The target is a WbqC family protein from a Saprospiraceae bacterium: MIIESMYFPPVSVLMEFKANHRITIDQGEYYRKGSFRNKCFLNSANGPQLLIVPLVKGKNSLQPMRDVKISYDENWPKQHTAALRTCYGNSPYFIFFIDLIENVLNSRPKFLIDLNQQALSILTSYLLPDVEVYYSNEYIDNGVAEDRRDSCRITNYLDYKINQYAQVFEDRKGFVPNLSSLDLLLCMGKYGNNYL

The starting design is a 78-residue minibinder: QESLSEEEDRREAELIKAIRREFREIFKDGDPAERRRKFRRLKRELKQISSSSSVSPEVKAFLYFYIRRIERRLDESQ

This is the structural model for those sequences.
Amino acid sequence: MIIESMYFPPVSVLMEFKANHRITIDQGEYYRKGSFRNKCFLNSANGPQLLIVPLVKGKNSLQPMRDVKISYDENWPKQHTAALRTCYGNSPYFIFFIDLIENVLNSRPKFLIDLNQQALSILTSYLLPDVEVYYSNEYIDNGVAEDRRDSCRITNYLDYKINQYAQVFEDRKGFVPNLSSLDLLLCMGKYGNNYL
Amino acid sequence: QESLSEEEDRREAELIKAIRREFREIFKDGDPAERRRKFRRLKRELKQISSSSSVSPEVKAFLYFYIRRIERRLDESQ
Repeated sequence: MIIESMYFPPVSVLMEFKANHRITIDQGEYYRKGSFRNKCFLNSANGPQLLIVPLVKGKNSLQPMRDVKISYDENWPKQHTAALRTCYGNSPYFIFFIDLIENVLNSRPKFLIDLNQQALSILTSYLLPDVEVYYSNEYIDNGVAEDRRDSCRITNYLDYKINQYAQVFEDRKGFVPNLSSLDLLLCMGKYGNNYL
Repeated sequence: QESLSEEEDRREAELIKAIRREFREIFKDGDPAERRRKFRRLKRELKQISSSSSVSPEVKAFLYFYIRRIERRLDESQ
């Protein structure tokens, strides 16, 4: 399975990882704005909350993902950590994982792919221990393996069917499908594998 | 020994599923008095399970989350 580098990918993406077992992240493809490459949705009291990893200004859509740089002009690591505490402070497994997540964000990686690799490593270590993830610095041509690049987008992510699990705001808002897999991890811990 | 660890994980996952299912069924009960009675019973059962020395930290965390959810429901029904 071939897919793009993502910032804490949606639950449906991890469901595809489990089904395919061997995953190759294409870091040679060009960046596309408005995608989960630098964005994820959290579950907030007011509905889905978008987190954005800011990028160094330039023509990022003319660069391979391996060359895309993170901007630190804003203190987005602190902003994302604060959002996680607000959204998930009452989740079952917040205290189990928040330090791991903060350590990744506070390491201040220069390149977006390095942030995304560390973020995905947390998710796969606890939710998908049997999945093999490979990273390619070169663009992978179509037809080499199952190509899932750009299948899950900000415009269609709600079209995916997600097995329902416990959520922090479920009693007031009902189940909100296909958020970041952080929602699954923080709400279900290692038992989240059973919902993928 | 790996087999024993896999059995324990399976039992924990089944307990997690059972708690979610029971909470959902009680939450959807149309009779407010019956919902309150069933939530009080479930809360006692979860507290009893959480006090056992054999229960993992991961299971305790899930139990405490549901105990707090039940307490909110009972407070809102007052």

The binder's first and third helices face a site made of target loops (Asn90 to Tyr93, Gln164 to Val168) and helical stretches (Glu170 to Arg172, Cys187 to Tyr195). Target Lys190 offers a positive charge, Glu170 and Asp171 offer negative ones, and Pro92, Tyr93, Ala166, Met188 and Tyr191 provide nonpolar surface. Nothing here is measured in a lab: every structure and every outcome comes from computational prediction.

## Step 1: R20H/S56T/F65W

On the binder, Arg20 hydrogen-bonds to the backbone of target Gln164 and lies against Tyr165. Ser56, in a loop, grazes target Tyr191, and Phe65, in the third helix, rests on target Pro92. What does R20H/S56T/F65W do?

Predicted affinity is higher, and this becomes the best design so far. Trp65 spreads over target Ser91, Pro92, Ala166 and Gln167 and hydrogen-bonds to the Asn90 backbone. His20 bonds to target Tyr195 and the Ala166 backbone, while Thr56 stays peripheral. Tryptophan's broad ring and NH donor plausibly suit these loops, though the three substitutions share the credit.

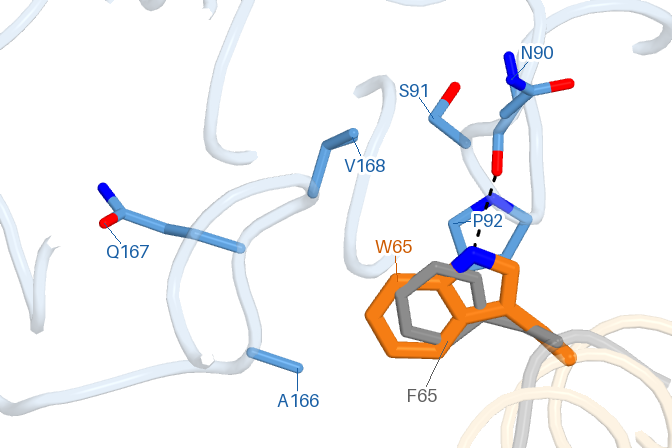
F65W, with the old side chain in gray, the new one in orange, and target residues including Asn90, Pro92 and Gln167 in blue. Dashes in these pictures mark polar contacts in a single prediction; the text follows the consensus of the predictions, so the two can differ.

## Step 2: I16V/V59T/A61S

Binder Ile16 leans on target Tyr191, which Val59 only brushes, and Ala61 sits against target Tyr93 and Phe96. How does this aromatic surface take to I16V/V59T/A61S?

Predicted binding is much weaker. Val16 still reaches Tyr191, Thr59 hydrogen-bonds to it, and Ser61 bonds to the target Pro92 backbone but leaves Tyr93. The new bonds may not repay the cost of stripping water from the hydroxyls and losing nonpolar contact.

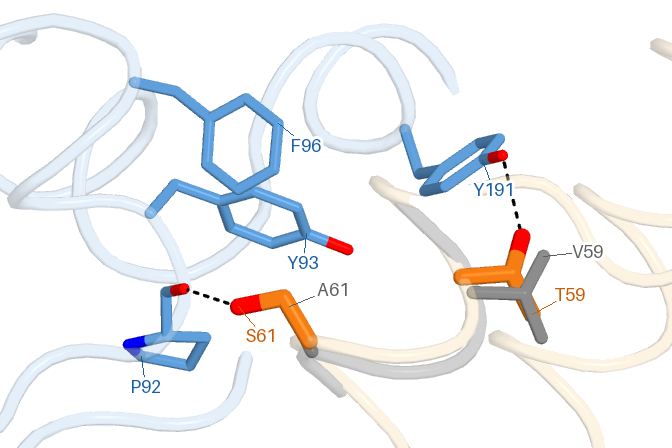
A61S and V59T beside target Pro92, Tyr93, Phe96 and Tyr191.

## Step 3: E58D/V59A/W65D

Binder Glu58 touches target Phe96 and Tyr191, and its backbone bonds to Tyr93. Val59 skims target Tyr191, and Trp65 spans the two target loops. What follows from E58D/V59A/W65D?

The modelled interaction gets far weaker, and the binder can no longer be placed reliably. A likely contributor is Asp65, which puts a small charged group where a large ring lay.

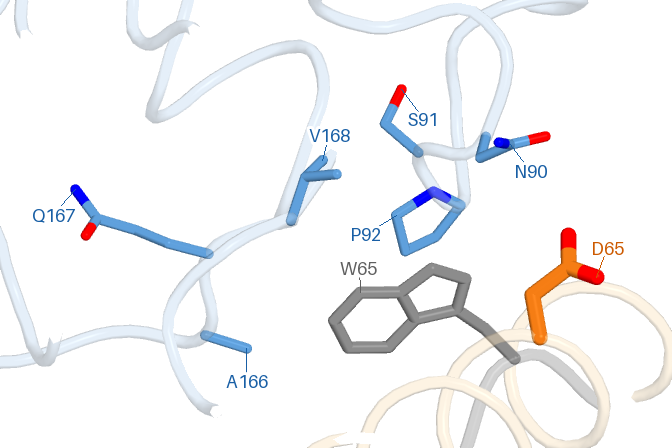
W65D laid onto the earlier design's pose, near target Asn90, Pro92 and Gln167.

## Step 4: I16M/R24S/W65H

Binder Ile16 contacts target Tyr191, Arg24 hydrogen-bonds to target Gln164, and Trp65 covers the loops around target Pro92 and Ala166. How does I16M/R24S/W65H fare?

This variant is expected to be a much weaker binder. Met16 keeps Tyr191, but Ser24 makes no lasting contact. His65 retains Pro92 and the bond to the target Asn90 backbone while losing Ser91, Ala166 and Gln167. This suggests that ring area matters beyond the hydrogen bond, although losing Arg24 may also hurt.

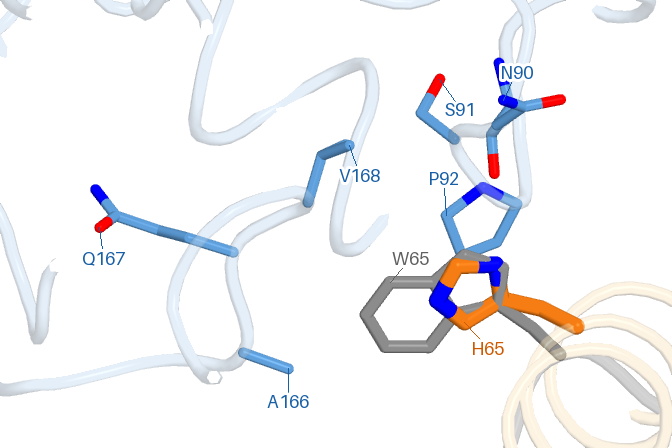
W65H among target Asn90, Pro92, Ala166 and Gln167.

## Step 5: E12Q/P57S/W65N

Binder Glu12 hydrogen-bonds to target Tyr191, Pro57 grazes target Phe96, and Trp65 donates a bond to the target Asn90 backbone. Where does E12Q/P57S/W65N lead?

Predicted affinity is far lower, and the binding arrangement is uncertain. Asparagine can donate a hydrogen bond too, but probably cannot replace the ring's surface.

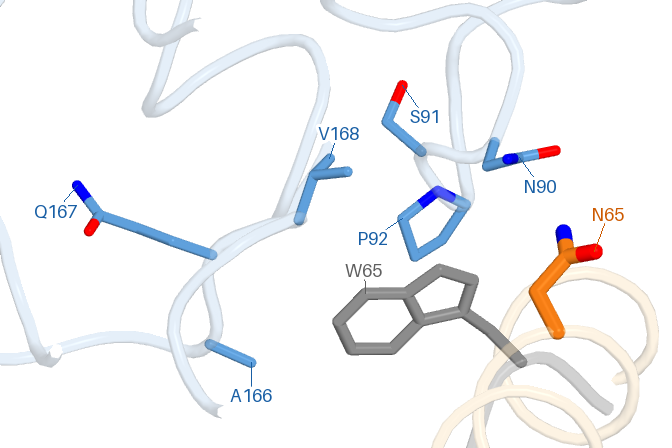
W65N with target Asn90, Ser91, Pro92 and Gln167.

## Step 6: K17M/F23R/W65I

In the binder's first helix, Lys17 lightly touches target Tyr195 and Phe23 skims target Asp171. Trp65 lies across target Pro92 and its neighbours. What is the effect of K17M/F23R/W65I?

The substitutions are predicted to destabilize the complex greatly, leaving no dependable model of the contacts. Isoleucine is hydrophobic but neither flat nor a donor, so it may fit these loops poorly.

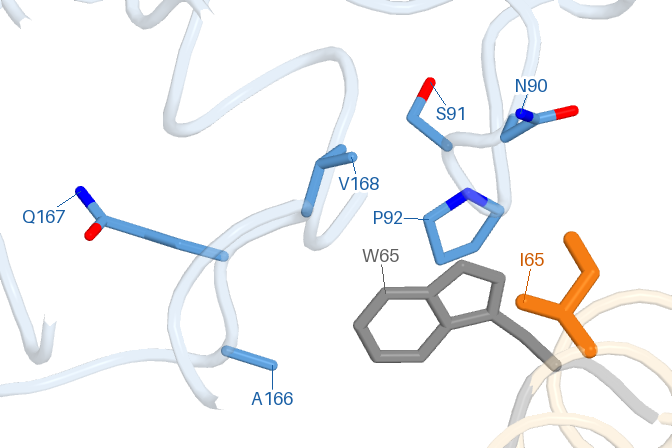
W65I laid onto the earlier design's pose, by target Asn90, Pro92 and Ala166.

## Step 7: E58T/Y66P/R73M

Along the binder's third helix, Glu58 meets target Tyr93, Phe96 and Tyr191, while Tyr66 and Arg73 just reach target Ala166 and Asp171, respectively. What comes of E58T/Y66P/R73M?

Predicted binding is much weaker, with no trustworthy placement. Proline lacks the backbone NH that a helix needs, so Pro66 may distort the segment carrying Trp65. Met73 also removes a positive charge near Asp171.

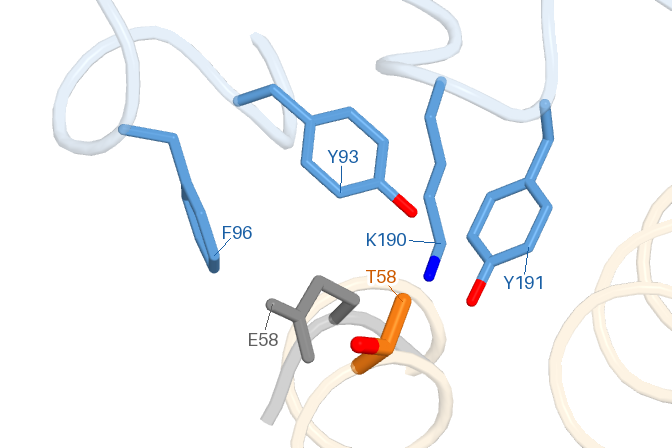
E58T laid onto the earlier design's pose, near target Tyr93, Phe96, Lys190 and Tyr191.

## Step 8: E58D/F62Y

Binder Glu58 lies against target Phe96 and Tyr191, and Phe62 against target Tyr93 and Met188. Does E58D/F62Y make a difference?

Predicted affinity is about the same, so the step 1 design stays. Asp58 trades Phe96 for target Lys190, and Tyr62 adds target Pro92, but binder His20 and Arg69 lose hydrogen bonds. Both substitutions seem tolerated, though opposing effects could cancel.

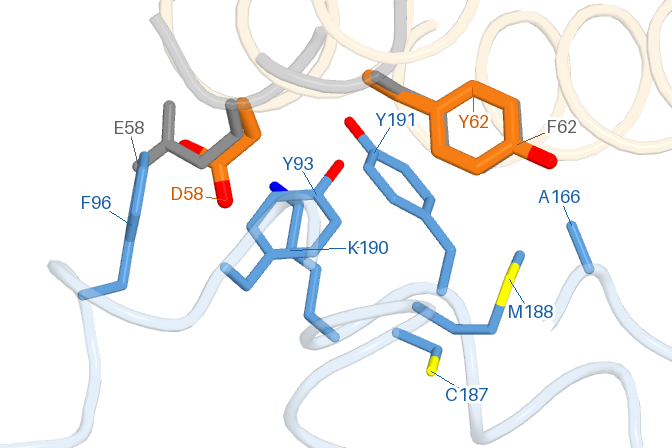
F62Y and E58D with target Tyr93, Met188, Lys190 and Tyr191.

## Step 9: R24K/E58D

Binder Arg24 bonds to target Gln164, and Glu58 again starts beside target Phe96 and Tyr191. What happens with R24K/E58D?

The modelled interaction gets stronger, and both substitutions are carried forward. Lys24 keeps Gln164 and adds a salt bridge to target Glu170, while Asp58 contacts target Lys190. Nearby, binder His20 bonds to Glu170 and Arg73 pairs with target Asp171. Better pairing with this acidic patch may explain the gain, but neither substitution is tested alone.

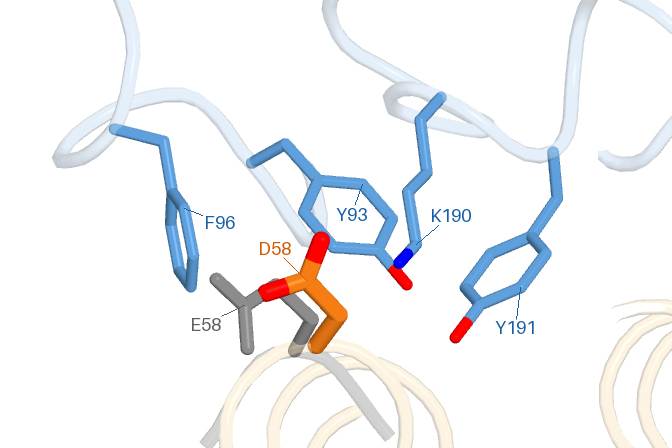
E58D beside target Tyr93, Phe96, Lys190 and Tyr191.

## Step 10: F23Y/F62W/S77D

In the best design so far, Phe23 rests against target Asp171, and Phe62 sits among target Pro92, Tyr93, Ala166 and Met188. Binder Ser77 has no lasting partner. What does F23Y/F62W/S77D bring?

The trio is predicted to stabilize the complex and is kept. Tyr23 adds a hydrogen bond to Asp171, Trp62 contacts Tyr93, Ala166 and Met188, and Asp77 stays clear of the target. The added hydroxyl and larger ring may each help, even though binder Lys24 loses its salt bridge.

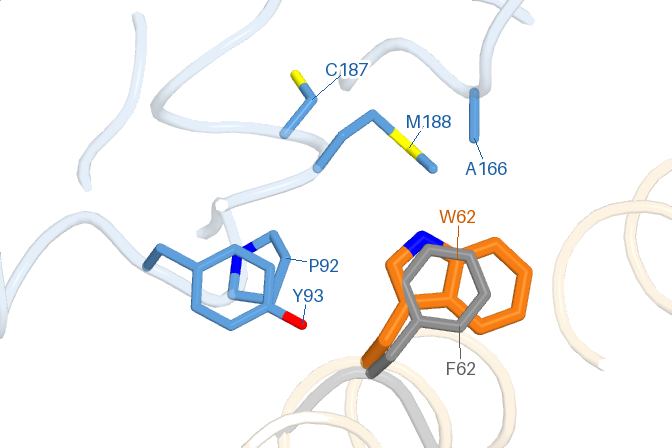
F62W among target Pro92, Tyr93, Ala166 and Met188.

## Step 11: E12G/I16W

Binder Glu12 and Ile16 both press against target Tyr191, with Glu12 also hydrogen-bonding to it. How does the interface respond to E12G/I16W?

Predicted affinity is far lower. Gly12 loses hold of the target, while Trp16 touches Tyr191 and reaches target Met188. Binder Asp58, Ala61 and Trp62 each give up contact, so the bulky ring may be crowding the third helix. Glycine may also loosen the first.

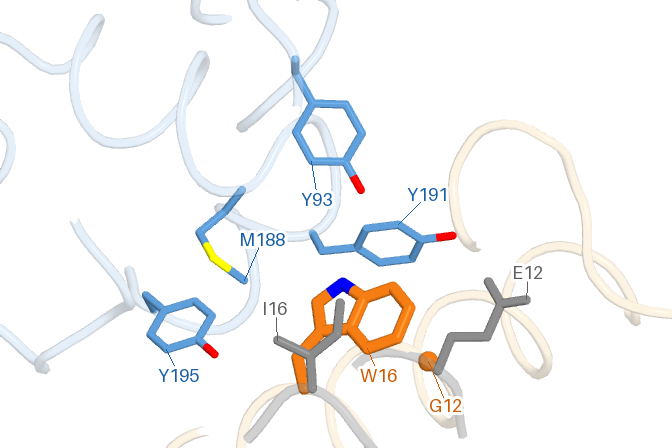
I16W and E12G near target Tyr93, Met188, Tyr191 and Tyr195.

## Step 12: D58G/W65R

Binder Asp58 now forms a salt bridge with target Lys190, and Trp65 covers target Pro92 and Ala166 to Val168. What results from D58G/W65R?

The variant is expected to be a far weaker binder, and its position on the target is unresolved. Glycine cannot make the salt bridge, and a flexible, charged arginine is probably a poor stand-in for the rigid ring.

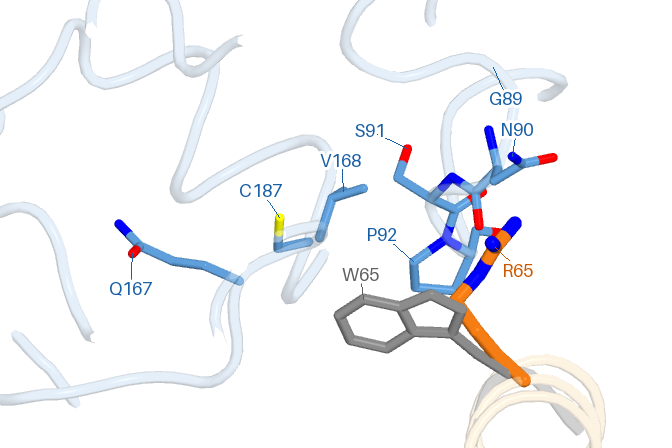
W65R laid onto the earlier design's pose, by target Asn90, Pro92, Gln167 and Val168.

## Step 13: Y23H/R73H

Target Asp171 receives a hydrogen bond from binder Tyr23 and a salt bridge from binder Arg73. What changes with Y23H/R73H?

Predicted binding is weaker. Both histidines hydrogen-bond to Asp171, but the salt bridge is gone, and binder Trp62 slips off target Ala166 and Met188. Histidine is mostly uncharged at neutral pH, so it probably complements the carboxylate less well than arginine.

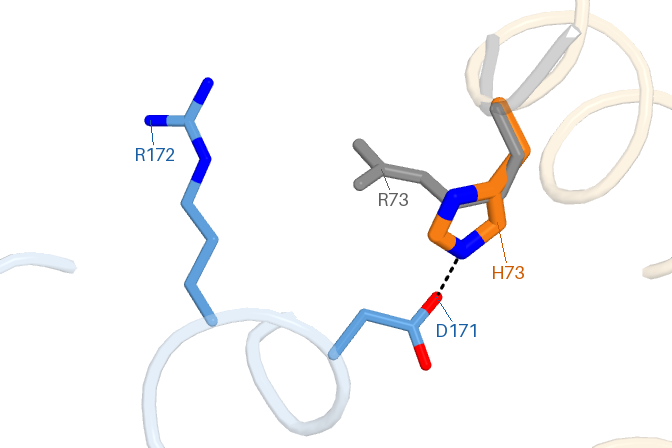
R73H beside target Asp171 and Arg172.

## Step 14: F27L/W65I

Binder Phe27 lies against target Asp171, while Trp65 bridges the target loops bearing Asn90 and Gln167. What does F27L/W65I do to the complex?

The modelled interaction gets much weaker, with no reliable structure to inspect. Ile65 accompanies a large loss here and in step 6, with different partners, which points toward position 65 without clearing Leu27.

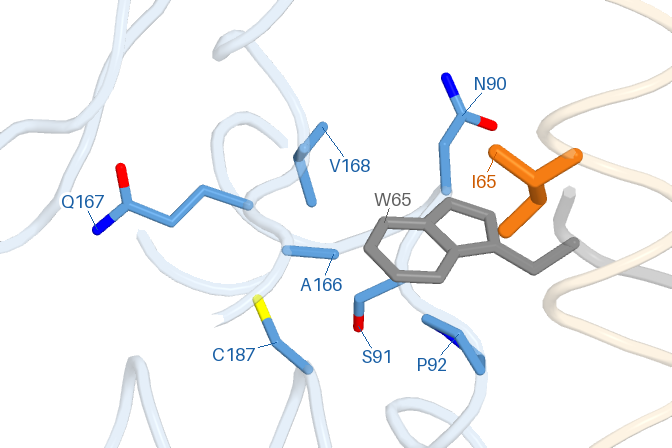
W65I with target Asn90, Pro92, Ala166 and Val168.

## Step 15: K17F/F27G/R73H

Binder Lys17 touches target Tyr195 and bonds to the Asn194 backbone, while Phe27 and Arg73 both meet target Asp171. How does K17F/F27G/R73H turn out?

Predicted affinity is much lower. Phe17 keeps only Tyr195, Gly27 makes no steady contact, and His73 offers Asp171 a hydrogen bond in place of the salt bridge. The drop exceeds that in step 13, which shares R73H, so Phe17 or Gly27 likely adds to the loss.

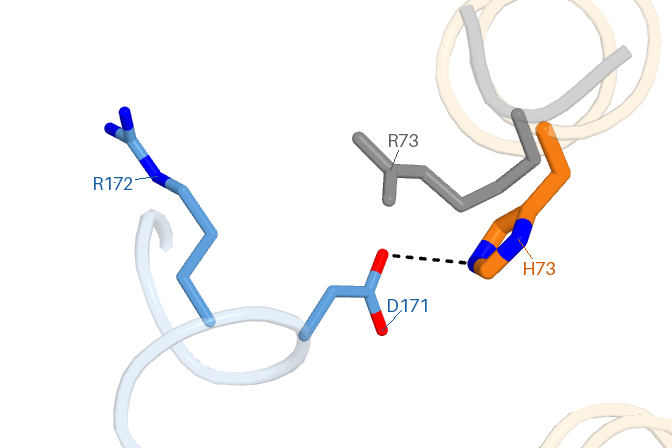
R73H next to target Asp171 and Arg172.

## What the predictions favor

The best design overall comes from step 10 and carries R20H/F23Y/R24K/S56T/E58D/F62W/F65W/S77D. Its interface is modelled with confidence, and its predicted binding is far stronger than the starting design's.

Its sequence is: QESLSEEEDRREAELIKAIHREYKEIFKDGDPAERRRKFRRLKRELKQISSSSSVTPDVKAWLYWYIRRIERRLDEDQ

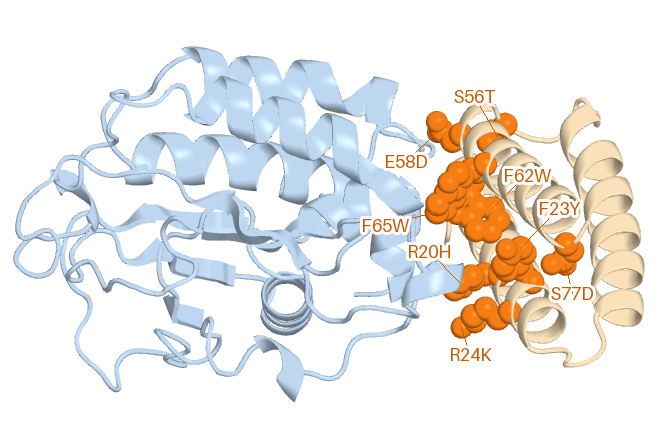
The whole final complex, with the target in pale blue, the binder in pale orange, and side chains that differ from the start as orange spheres.

Since the substitutions come in groups, preferences at single positions are inferences. The clearest is for tryptophan at binder position 65, covering target Pro92 and Ala166 to Val168 and bonding to the Asn90 backbone. Every variant that replaces it is predicted to bind much more weakly. Beside it, the predictions favor an aromatic ring at 62 against target Tyr93 and Met188, with a small nonpolar residue at 61.

Around target Tyr191 and Lys190, they favor isoleucine at binder position 16, valine at 59, and acidic residues at 12 and 58. At the target's acidic patch, they favor arginines at 69 and 73 and aromatic rings at 23 and 27 around Asp171, with His20 bonding to Glu170 and Lys24 to Gln164.

The changes to avoid are those that accompany predicted losses: glycine or proline in the contacting helices, hydroxyls at 59 and 61, a bulky ring at 16, and loss of the positive charge at 73.